Nanobody variants against a Bacillota tetratricopeptide repeat protein

The nanobody covers a largely helical surface of a tetratricopeptide repeat protein from Bacillota, where acidic side chains lie among aromatic and other nonpolar ones. Every structure and outcome here reflects a computed view of the interface, not a laboratory measurement.

Target sequence: MELFSKKKNEEVAIDELTLQIKAKLDELAEKGSQLEEEEQYEEAIQVWKEALSLIPEPQQFYSETMWFLAAIGDIYFQKRQYEKAHECFDKARGNLSGEGYGNPFVMLRLGECCLEIGDEKNATEYLLRAYMFEGKEIFEPDEDGNDDGKKYFDYLRTHVENIE

Starting binder: QGQLVESGGGLVQPGGSLRLSCADAGDVSSHDEMAWYRQAPGKERELVARISYDGITGLADFVKGRFTISRDNAKSTLYLQMNSLKPEDTAMYYCARRSYRKIAKIYWGQGTRVTVSA

Backbone model:
């Protein structure tokens, strides 16, 4: 599963190609993150799209696909482009490795996007999952006051019983 | 920085074993992905092993059957058990973390050296 090992040709060649792809993906992940920290958001998105282009089909069978979709989606979310963010996080959720559906951040962002685009049923479901994973703290801003989720936590408290 | 600190490296003979530790990961969540990478002189850094947010482990083919990755969330510590070491395992070994909040971002430790020499 984590390896697409085939015994037909050169097993060493298959392993080396897989290692090279993984190394390049890690390099591009780091490069995009540095660009994001420097507030070069469009450039970061392009780097992460390049990374996605290197992942073999079917892409949804690889954890790395979720990495880059979530990263791109978060930039769209921060820019309040909720339809685009929703597309990214919904694809990350559907990743067949199960990581997206079990990832607290993907659940949080997808739930937030759902609320912003008017899908209250899914918003409640995904926000509740994020809360069940990490509690109230996933909705709190970071140390710089960014990413304040109070609006979304308040929404959850009014739609689900026993939320603290 | 310096939130990840590796230890356990050293000089060992071929066929020997080492256990690497990575501690003091700060606010590491059980949902963070942790990994070990290595870099030999003149080579690119390569993934050795990872443990995903849901606990599933992955190992590079070149270490399968010889290395085991594990984590102790109570101690915020990541381990790499390295058995049947070969000279080609000689490298600087780095602990890495991907926060579940920013999973494209990698936080690196400073590394611990492993030398496998007859």
């Amino acid at each position: 599963m984590e390896l697409f090992s085939k015994k037909k040709n050169e097993e060493v060649a298959i392993d080396e190609l897989t290692l090279q792809i993984k190394a390049k993906l890690d390099e591009l992940a780091e490069k995009g993150s540095q660009l994001e920290e420097e507030e070069q958001y469009e450039e970061a998105i392009q780097v992460w799209k390049e990374a996605l282009s290197l992942i073999p089909e079917p892409q949804q069978f690889y954890s790395e696909t979720m990495w880059f979709l979530a990263a791109i989606g978060d930039i769209y979310f921060q820019k309040r482009q909720y339809e685009k963010a929703h597309e990214c996080f919904d694809k990350a959720r559907g990743n067949l490795s199960g990581e997206g559906y079990g990832n607290p951040f993907v659940m949080l962002r997808l739930g937030e996007c759902c609320l912003e685009i008017g899908d209250e049923k899914n918003a409640t479901e995904y926000l509740l999952r994020a809360y069940m994973f990490e509690g109230k703290e996933i909705f709190e801003p970071d140390e710089d006051g960014n990413d304040d989720g109070k609006k979304y936590f308040d929404y959850l408290r009014t739609h689900v019983e026993n939320i603290e | 920085q310096g939130q990840l600190v590796e230890s356990g490296g050293g000089l060992v003979q071929p066929g020997g074993s080492l256990r690497l530790s990575c501690a003091d990961a700060g606010d590491v969540s059980s949902h963070d992905e942790m990994a070990w990478y290595r870099q030999a002189p003149g080579k690119e850094r390569e993934l050795v092993a990872r443990i995903s947010y849901d606990g599933i482990t992955g190992l590079a083919d070149f270490v399968k059957g010889r290395f085991t990755i594990s984590r102790d969330n109570a101690k915020s510590t990541l381990y790499l058990q390295m058995n049947s070491l070969k000279p080609e395992d000689t490298a600087m070994y780095y602990c890495a973390r991907r926060s579940y909040r920013k999973i494209a971002k990698i936080y690196w430790g400073q590394g611990t050296r492993v030398t496998v020499s007859a």

Numbering is sequential along each chain and follows no antibody scheme. Each round edits the current lead, the best design so far, beginning with the starting binder.

In round 1, the CDR3 pair R101Y and I106E appears strongly detrimental to predicted binding. In the lead, binder Arg101 rests against target Phe105 and Ile138, and binder Ile106 against target Asp26. The variant cannot be placed reliably. A glutamate beside Asp26 may be repelled, but either edit could be responsible.

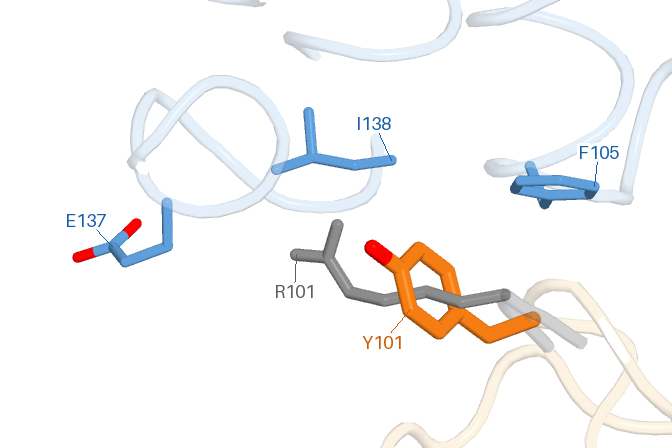
R101Y near target Phe105, Glu137 and Ile138, with the old side chain gray, the new one orange and target residues blue. The close-ups each come from a single predicted structure, whose polar contacts are dashed; some don't hold up in repeat predictions, and the text doesn't count them.

Round 2 gives the binder K105E, which is predicted to fall far short of the current lead. Lys105 in CDR3 touches target Ser33 and forms a salt bridge with target Glu37. With glutamate, no dependable pose emerges, plausibly because attraction to Glu37 becomes repulsion.

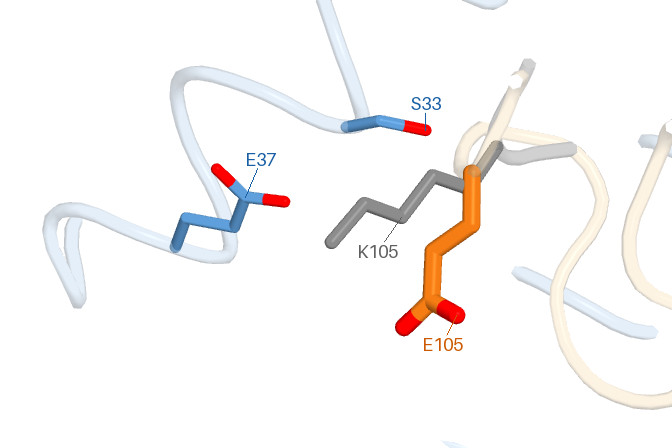
K105E laid onto the earlier design's pose, beside target Ser33 and Glu37.

Round 3 models S29G with I103V, and the pair appears to impair binding. Ser29 in CDR1 hydrogen-bonds to target Glu134, while Ile103 in CDR3 sits on target Met66, Trp67 and Ala70. The variant's placement is uncertain; losing a hydroxyl and shortening a nonpolar side chain could each contribute.

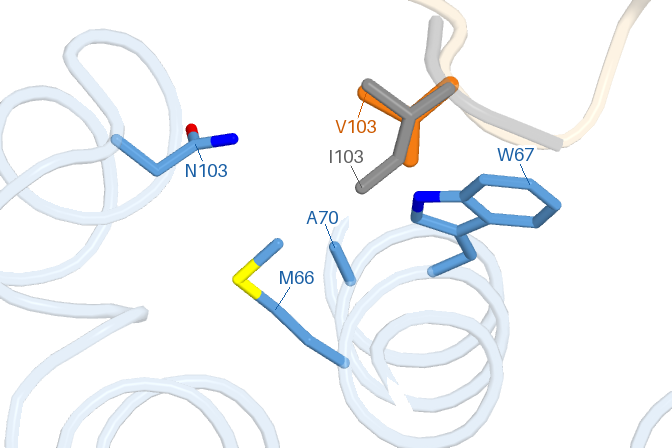
I103V near target Met66, Trp67 and Ala70.

In round 4, L59Y with K105Y looks detrimental to computed binding. Leu59 in CDR2 has no consistent target contact in this lead, whereas replacing binder Lys105 removes the charge paired with target Glu37. That loss is a possible cause, though no reliable pose supports it.

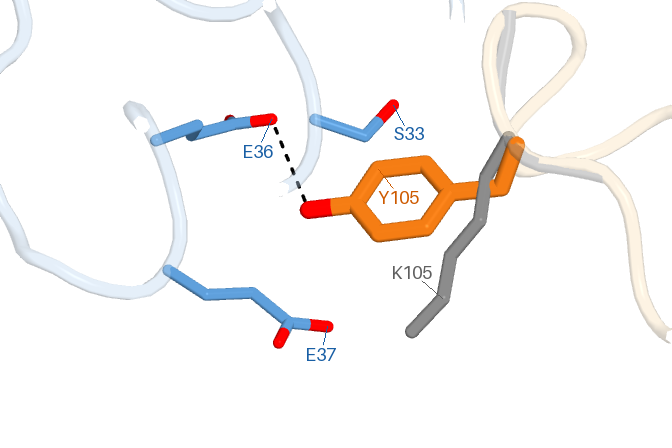
K105Y beside target Ser33, Glu36 and Glu37.

The round 5 binder carries R98W and K105S and underperforms the current lead in predicted binding. Arg98 in CDR3 forms a salt bridge with target Asp26 and leans on target Trp67. The variant has no clear pose, perhaps because it withdraws both this charge and that of Lys105 from an acidic surface.

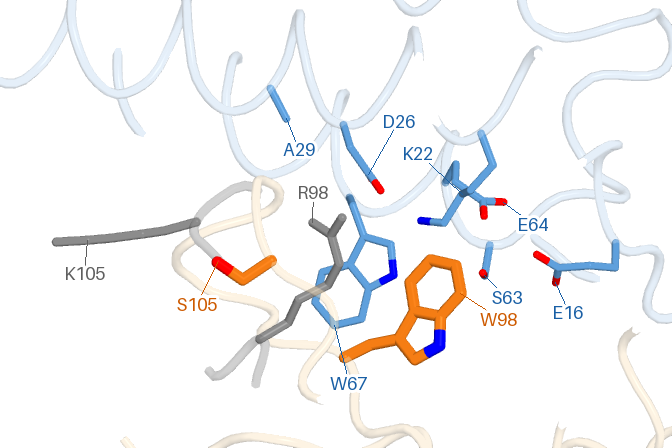
R98W and K105S, with target residues including Asp26, Ala29 and Trp67.

Round 6 models T57I with G58S, and together they appear to enhance binding. Neither CDR2 position holds a steady target contact before or after, so the contacts do not explain the gain. Both edits are carried forward.

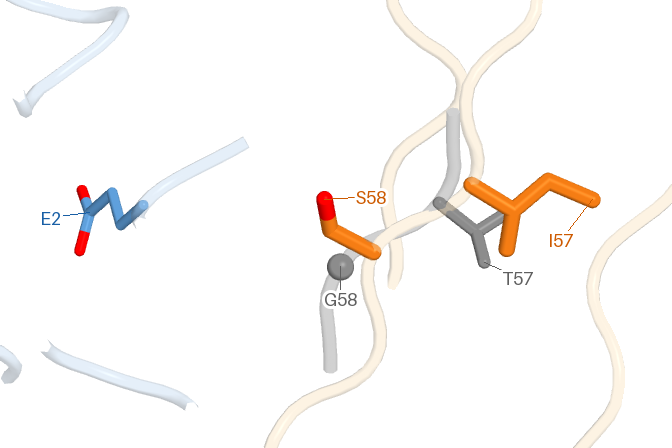
T57I and G58S with target Glu2.

In round 7, E33R with I106V appears highly detrimental to predicted binding. Glu33 in CDR1 only grazes target Trp67, and binder Ile106 lies against target Asp26 and Glu30. The variant settles into no trustworthy pose. Added positive charge does not guarantee a gain on this acidic target, although the shorter valine may be at fault.

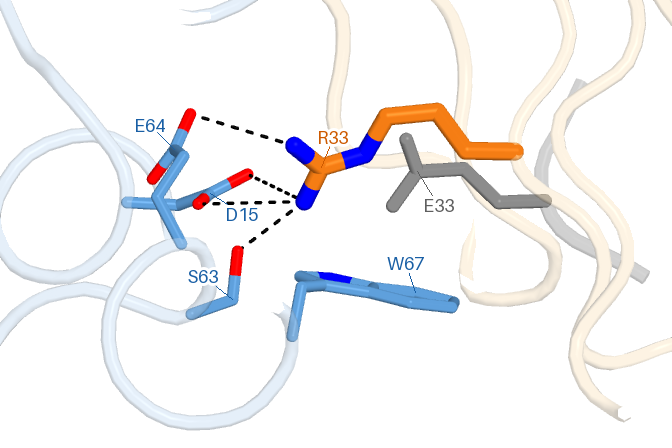
E33R near target Ser63, Glu64 and Trp67.

Round 8 gives the binder D54E and R101H, and it is predicted to trail the current lead. In CDR2, the longer Glu54 lies against target Glu99, which aspartate only brushed. Binder His101 keeps target Phe105 but loses the arginine's hydrogen bond to the Ile138 backbone and its salt bridge with target Asp147. Binder Lys105 also leaves target Ser33. Histidine, shorter and mostly neutral, may cost more than Glu54 adds.

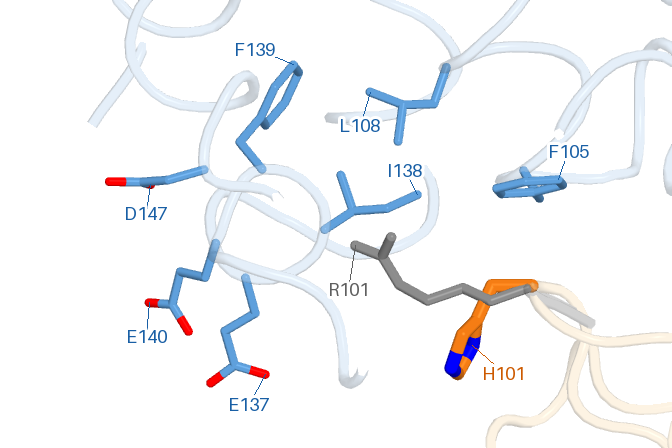
R101H near target Phe105, Ile138 and Asp147.

Round 9 models I103L, which appears to improve binding. Isoleucine touches target Trp67 and Ala70; leucine keeps only Trp67, and binder Arg50 loses a hydrogen bond to target Ser63. Leucine branches farther from the backbone and may fit the indole ring better, but the contacts alone do not account for the result. I103L joins the lead.

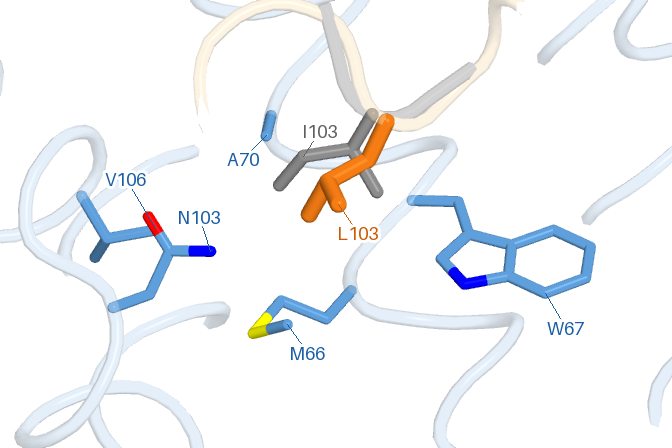
I103L near target Met66, Trp67 and Ala70.

In round 10, A104I appears detrimental to computed binding. Ala104 in CDR3 nestles against target Ala29 and Trp48, its backbone hydrogen-bonded to target Ser33. Isoleucine also reaches target Phe68 and Ala71 but loses that bond. Binder Tyr37 loses its hydrogen bond to target Asp26, and binder Arg50 and Ile56 part from target Glu64 and Val12, respectively. The extra bulk probably shifts the binder.

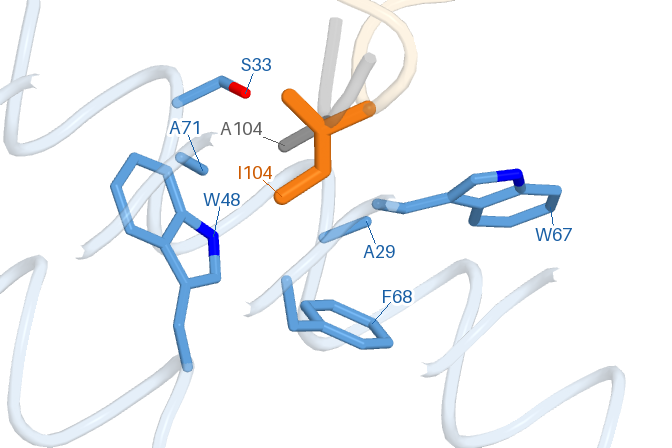
A104I among target Ala29, Trp48, Phe68 and Ala71.

The round 11 binder carries Y53W and roughly matches the current lead in predicted binding. Either ring at this CDR2 position touches target Met66, Glu99, Gly102 and Asn103. The tyrosine's hydrogen bond to the Glu99 backbone disappears, as does binder Ile56's contact with target Val12, suggesting that neither is essential. The lead keeps tyrosine.

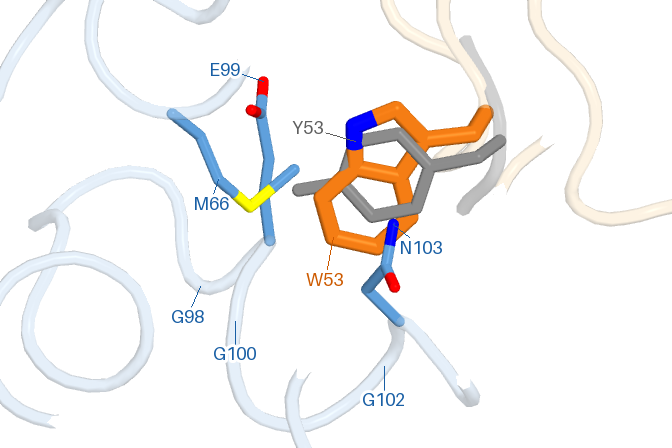
Y53W near target Met66, Glu99, Gly102 and Asn103.

Round 12 models I57P with Y100H, and the pair appears to weaken binding. In the current lead, binder Ile57 makes backbone hydrogen bonds with Glu10 and Val12 of a target strand and touches Glu11 between them. Proline, which lacks an amide hydrogen, keeps none of these. Tyr100 in CDR3 covers target Pro104, Phe105, Glu134 and Ile138, whereas histidine only touches Pro104 and hydrogen-bonds to Glu134. Either loss could matter.

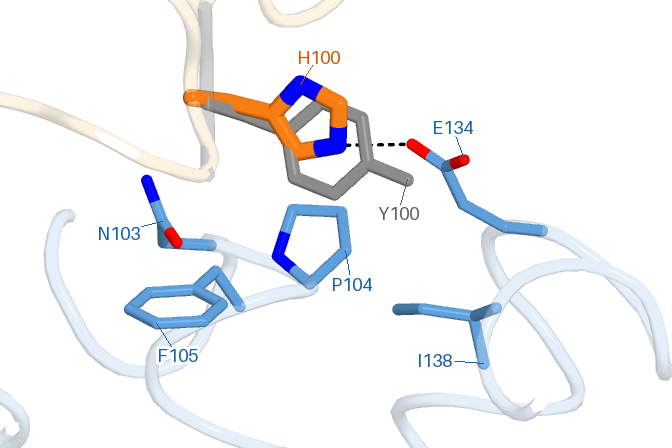
Y100H near target Pro104, Phe105, Glu134 and Ile138.

In round 13, Y53W with I57T appears inconsequential for predicted binding. Binder Trp53 now touches target Gly102 and Phe133 and hydrogen-bonds to the Gly102 backbone. Binder Thr57 loses target Glu10 and Glu11 but keeps the backbone bond to Val12, perhaps because threonine, beta-branched like isoleucine, suits a strand. Neither edit is kept.

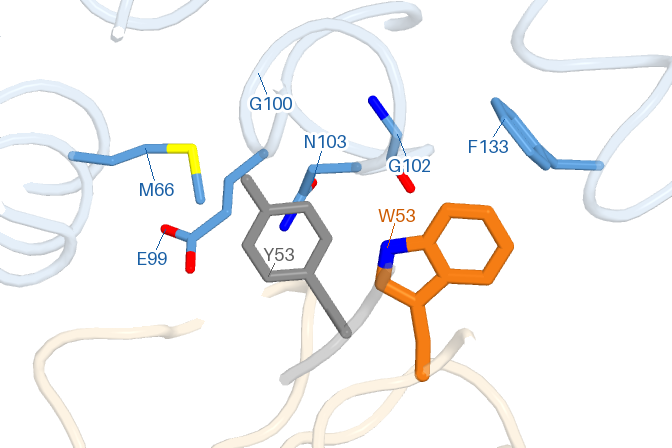
Y53W near target Glu99, Gly102 and Phe133.

Round 14 gives the binder H31N and Y100M, and it is expected to bind less well than the current lead. In CDR1, Asn31 retains the histidine's hydrogen bond to target Glu134 but leaves target Pro104 and Phe133. Binder Met100 holds only Pro104. Binder Ser29, Tyr53 and Ile106 also lose contacts. Together with round 12, this suggests that the patch prefers broad rings, though neither round isolates an edit.

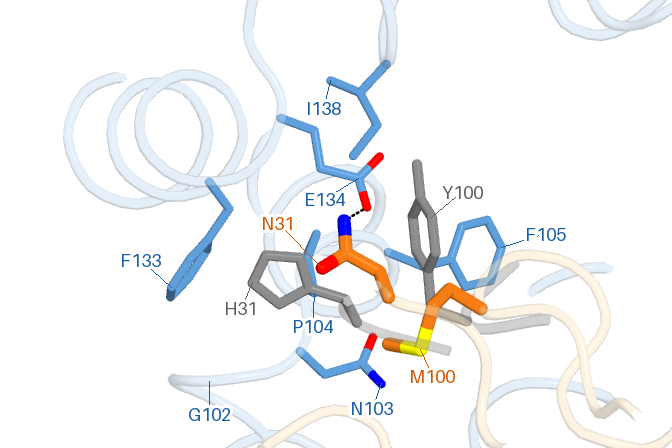
Y100M and H31N near target Pro104, Phe105, Phe133 and Glu134.

Round 15 models L59Y and K105Y on the current lead, and they appear to impair binding. Binder Leu59 now touches target Glu11 and pairs with the backbone of target Val12 and Ile14; tyrosine loses all of this, and binder Ile56 leaves Val12. Binder Tyr105 lies along target Ser33, Glu36 and Glu37, hydrogen-bonding to the first two, but forms no salt bridge. Its new contacts seem insufficient to offset the losses.

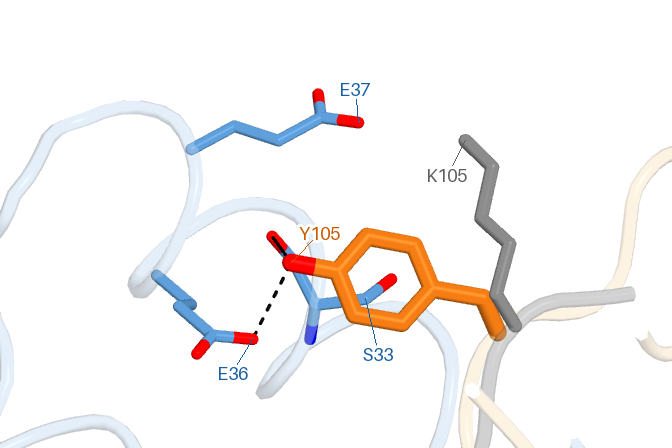
K105Y beside target Ser33, Glu36 and Glu37.

In round 16, L103G appears severely detrimental to predicted binding. Glycine scarcely reaches target Trp67, where leucine rested, and binder Tyr53 loses its hold on target Glu99 and Gly102. A sizeable nonpolar side chain here probably helps seat both CDR3 and CDR2.

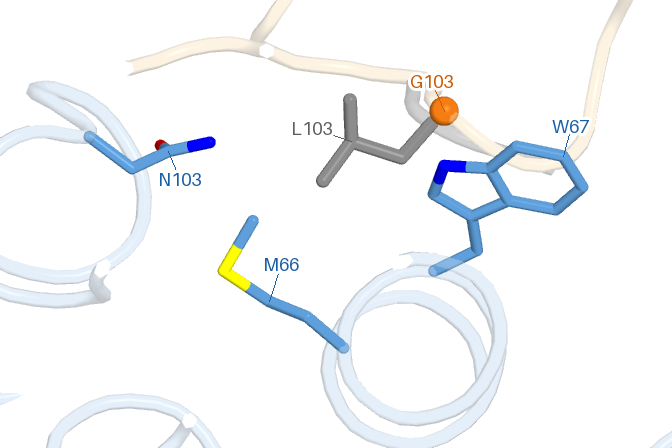
L103G near target Met66, Trp67 and Asn103.

The round 17 binder carries R50G and L59R and outperforms the current lead in predicted binding. In CDR2, Gly50 gives up the salt bridge with target Glu64, while Arg59 forms one with target Glu11 and preserves the backbone pairing with target Val12 and Ile14. Binder Glu33, Leu47 and Asp54 gain contacts with target Trp67, Leu19 and Glu99, respectively, as binder Tyr53 and Ile56 lose some. Moving the charge toward the acidic strand may help, but the two effects are not separated. Both edits are kept.

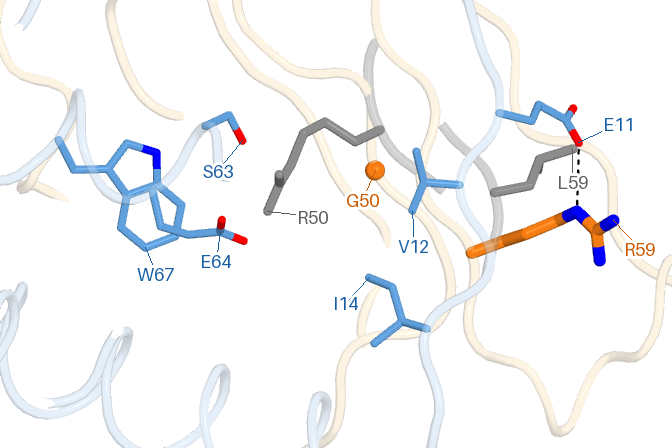
L59R and R50G with target Glu11, Val12, Ile14 and Glu64.

The best design overall carries R50G, T57I, G58S, L59R and I103L. Its interface is confidently modeled, and its predicted binding ranks far above that of the start.

Final binder: QGQLVESGGGLVQPGGSLRLSCADAGDVSSHDEMAWYRQAPGKERELVAGISYDGIISRADFVKGRFTISRDNAKSTLYLQMNSLKPEDTAMYYCARRSYRKLAKIYWGQGTRVTVSA

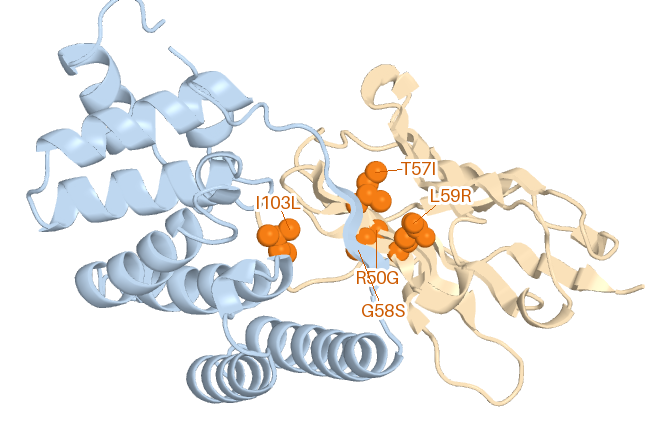
The final complex, with the target pale blue, the binder pale orange and side chains that differ from the start as orange spheres.

The predictions favor a CDR3 that combines closely fitted nonpolar side chains with positive charges. Binder Leu103 rests on target Trp67, a small Ala104 fits beside target Trp48, and Tyr100 spreads over target Pro104 and Phe105. Around them, binder Arg98, Arg101, Lys102 and Lys105 pair with target Asp26, Asp147, Glu36 and Glu37, respectively. The binder's Tyr37, Ile106 and Trp108 engage the target helix bearing Asp26 and Glu30.

The favored design also pairs the backbone of binder positions 57, 59 and 61 with the target strand from Glu10 to Ile14, with isoleucine or threonine tolerated at 57 and arginine at 59, tested only alongside Gly50. It keeps Ser29 and His31 in CDR1, and either tyrosine or tryptophan serves at binder position 53. The clearest things to avoid in the binder, each tested alone, are glutamate at 105, glycine at 103 and the bulk of isoleucine at 104. Paired edits argue more tentatively against proline at 57, replacing Tyr100 or Ile106, and removing positive charges from CDR3.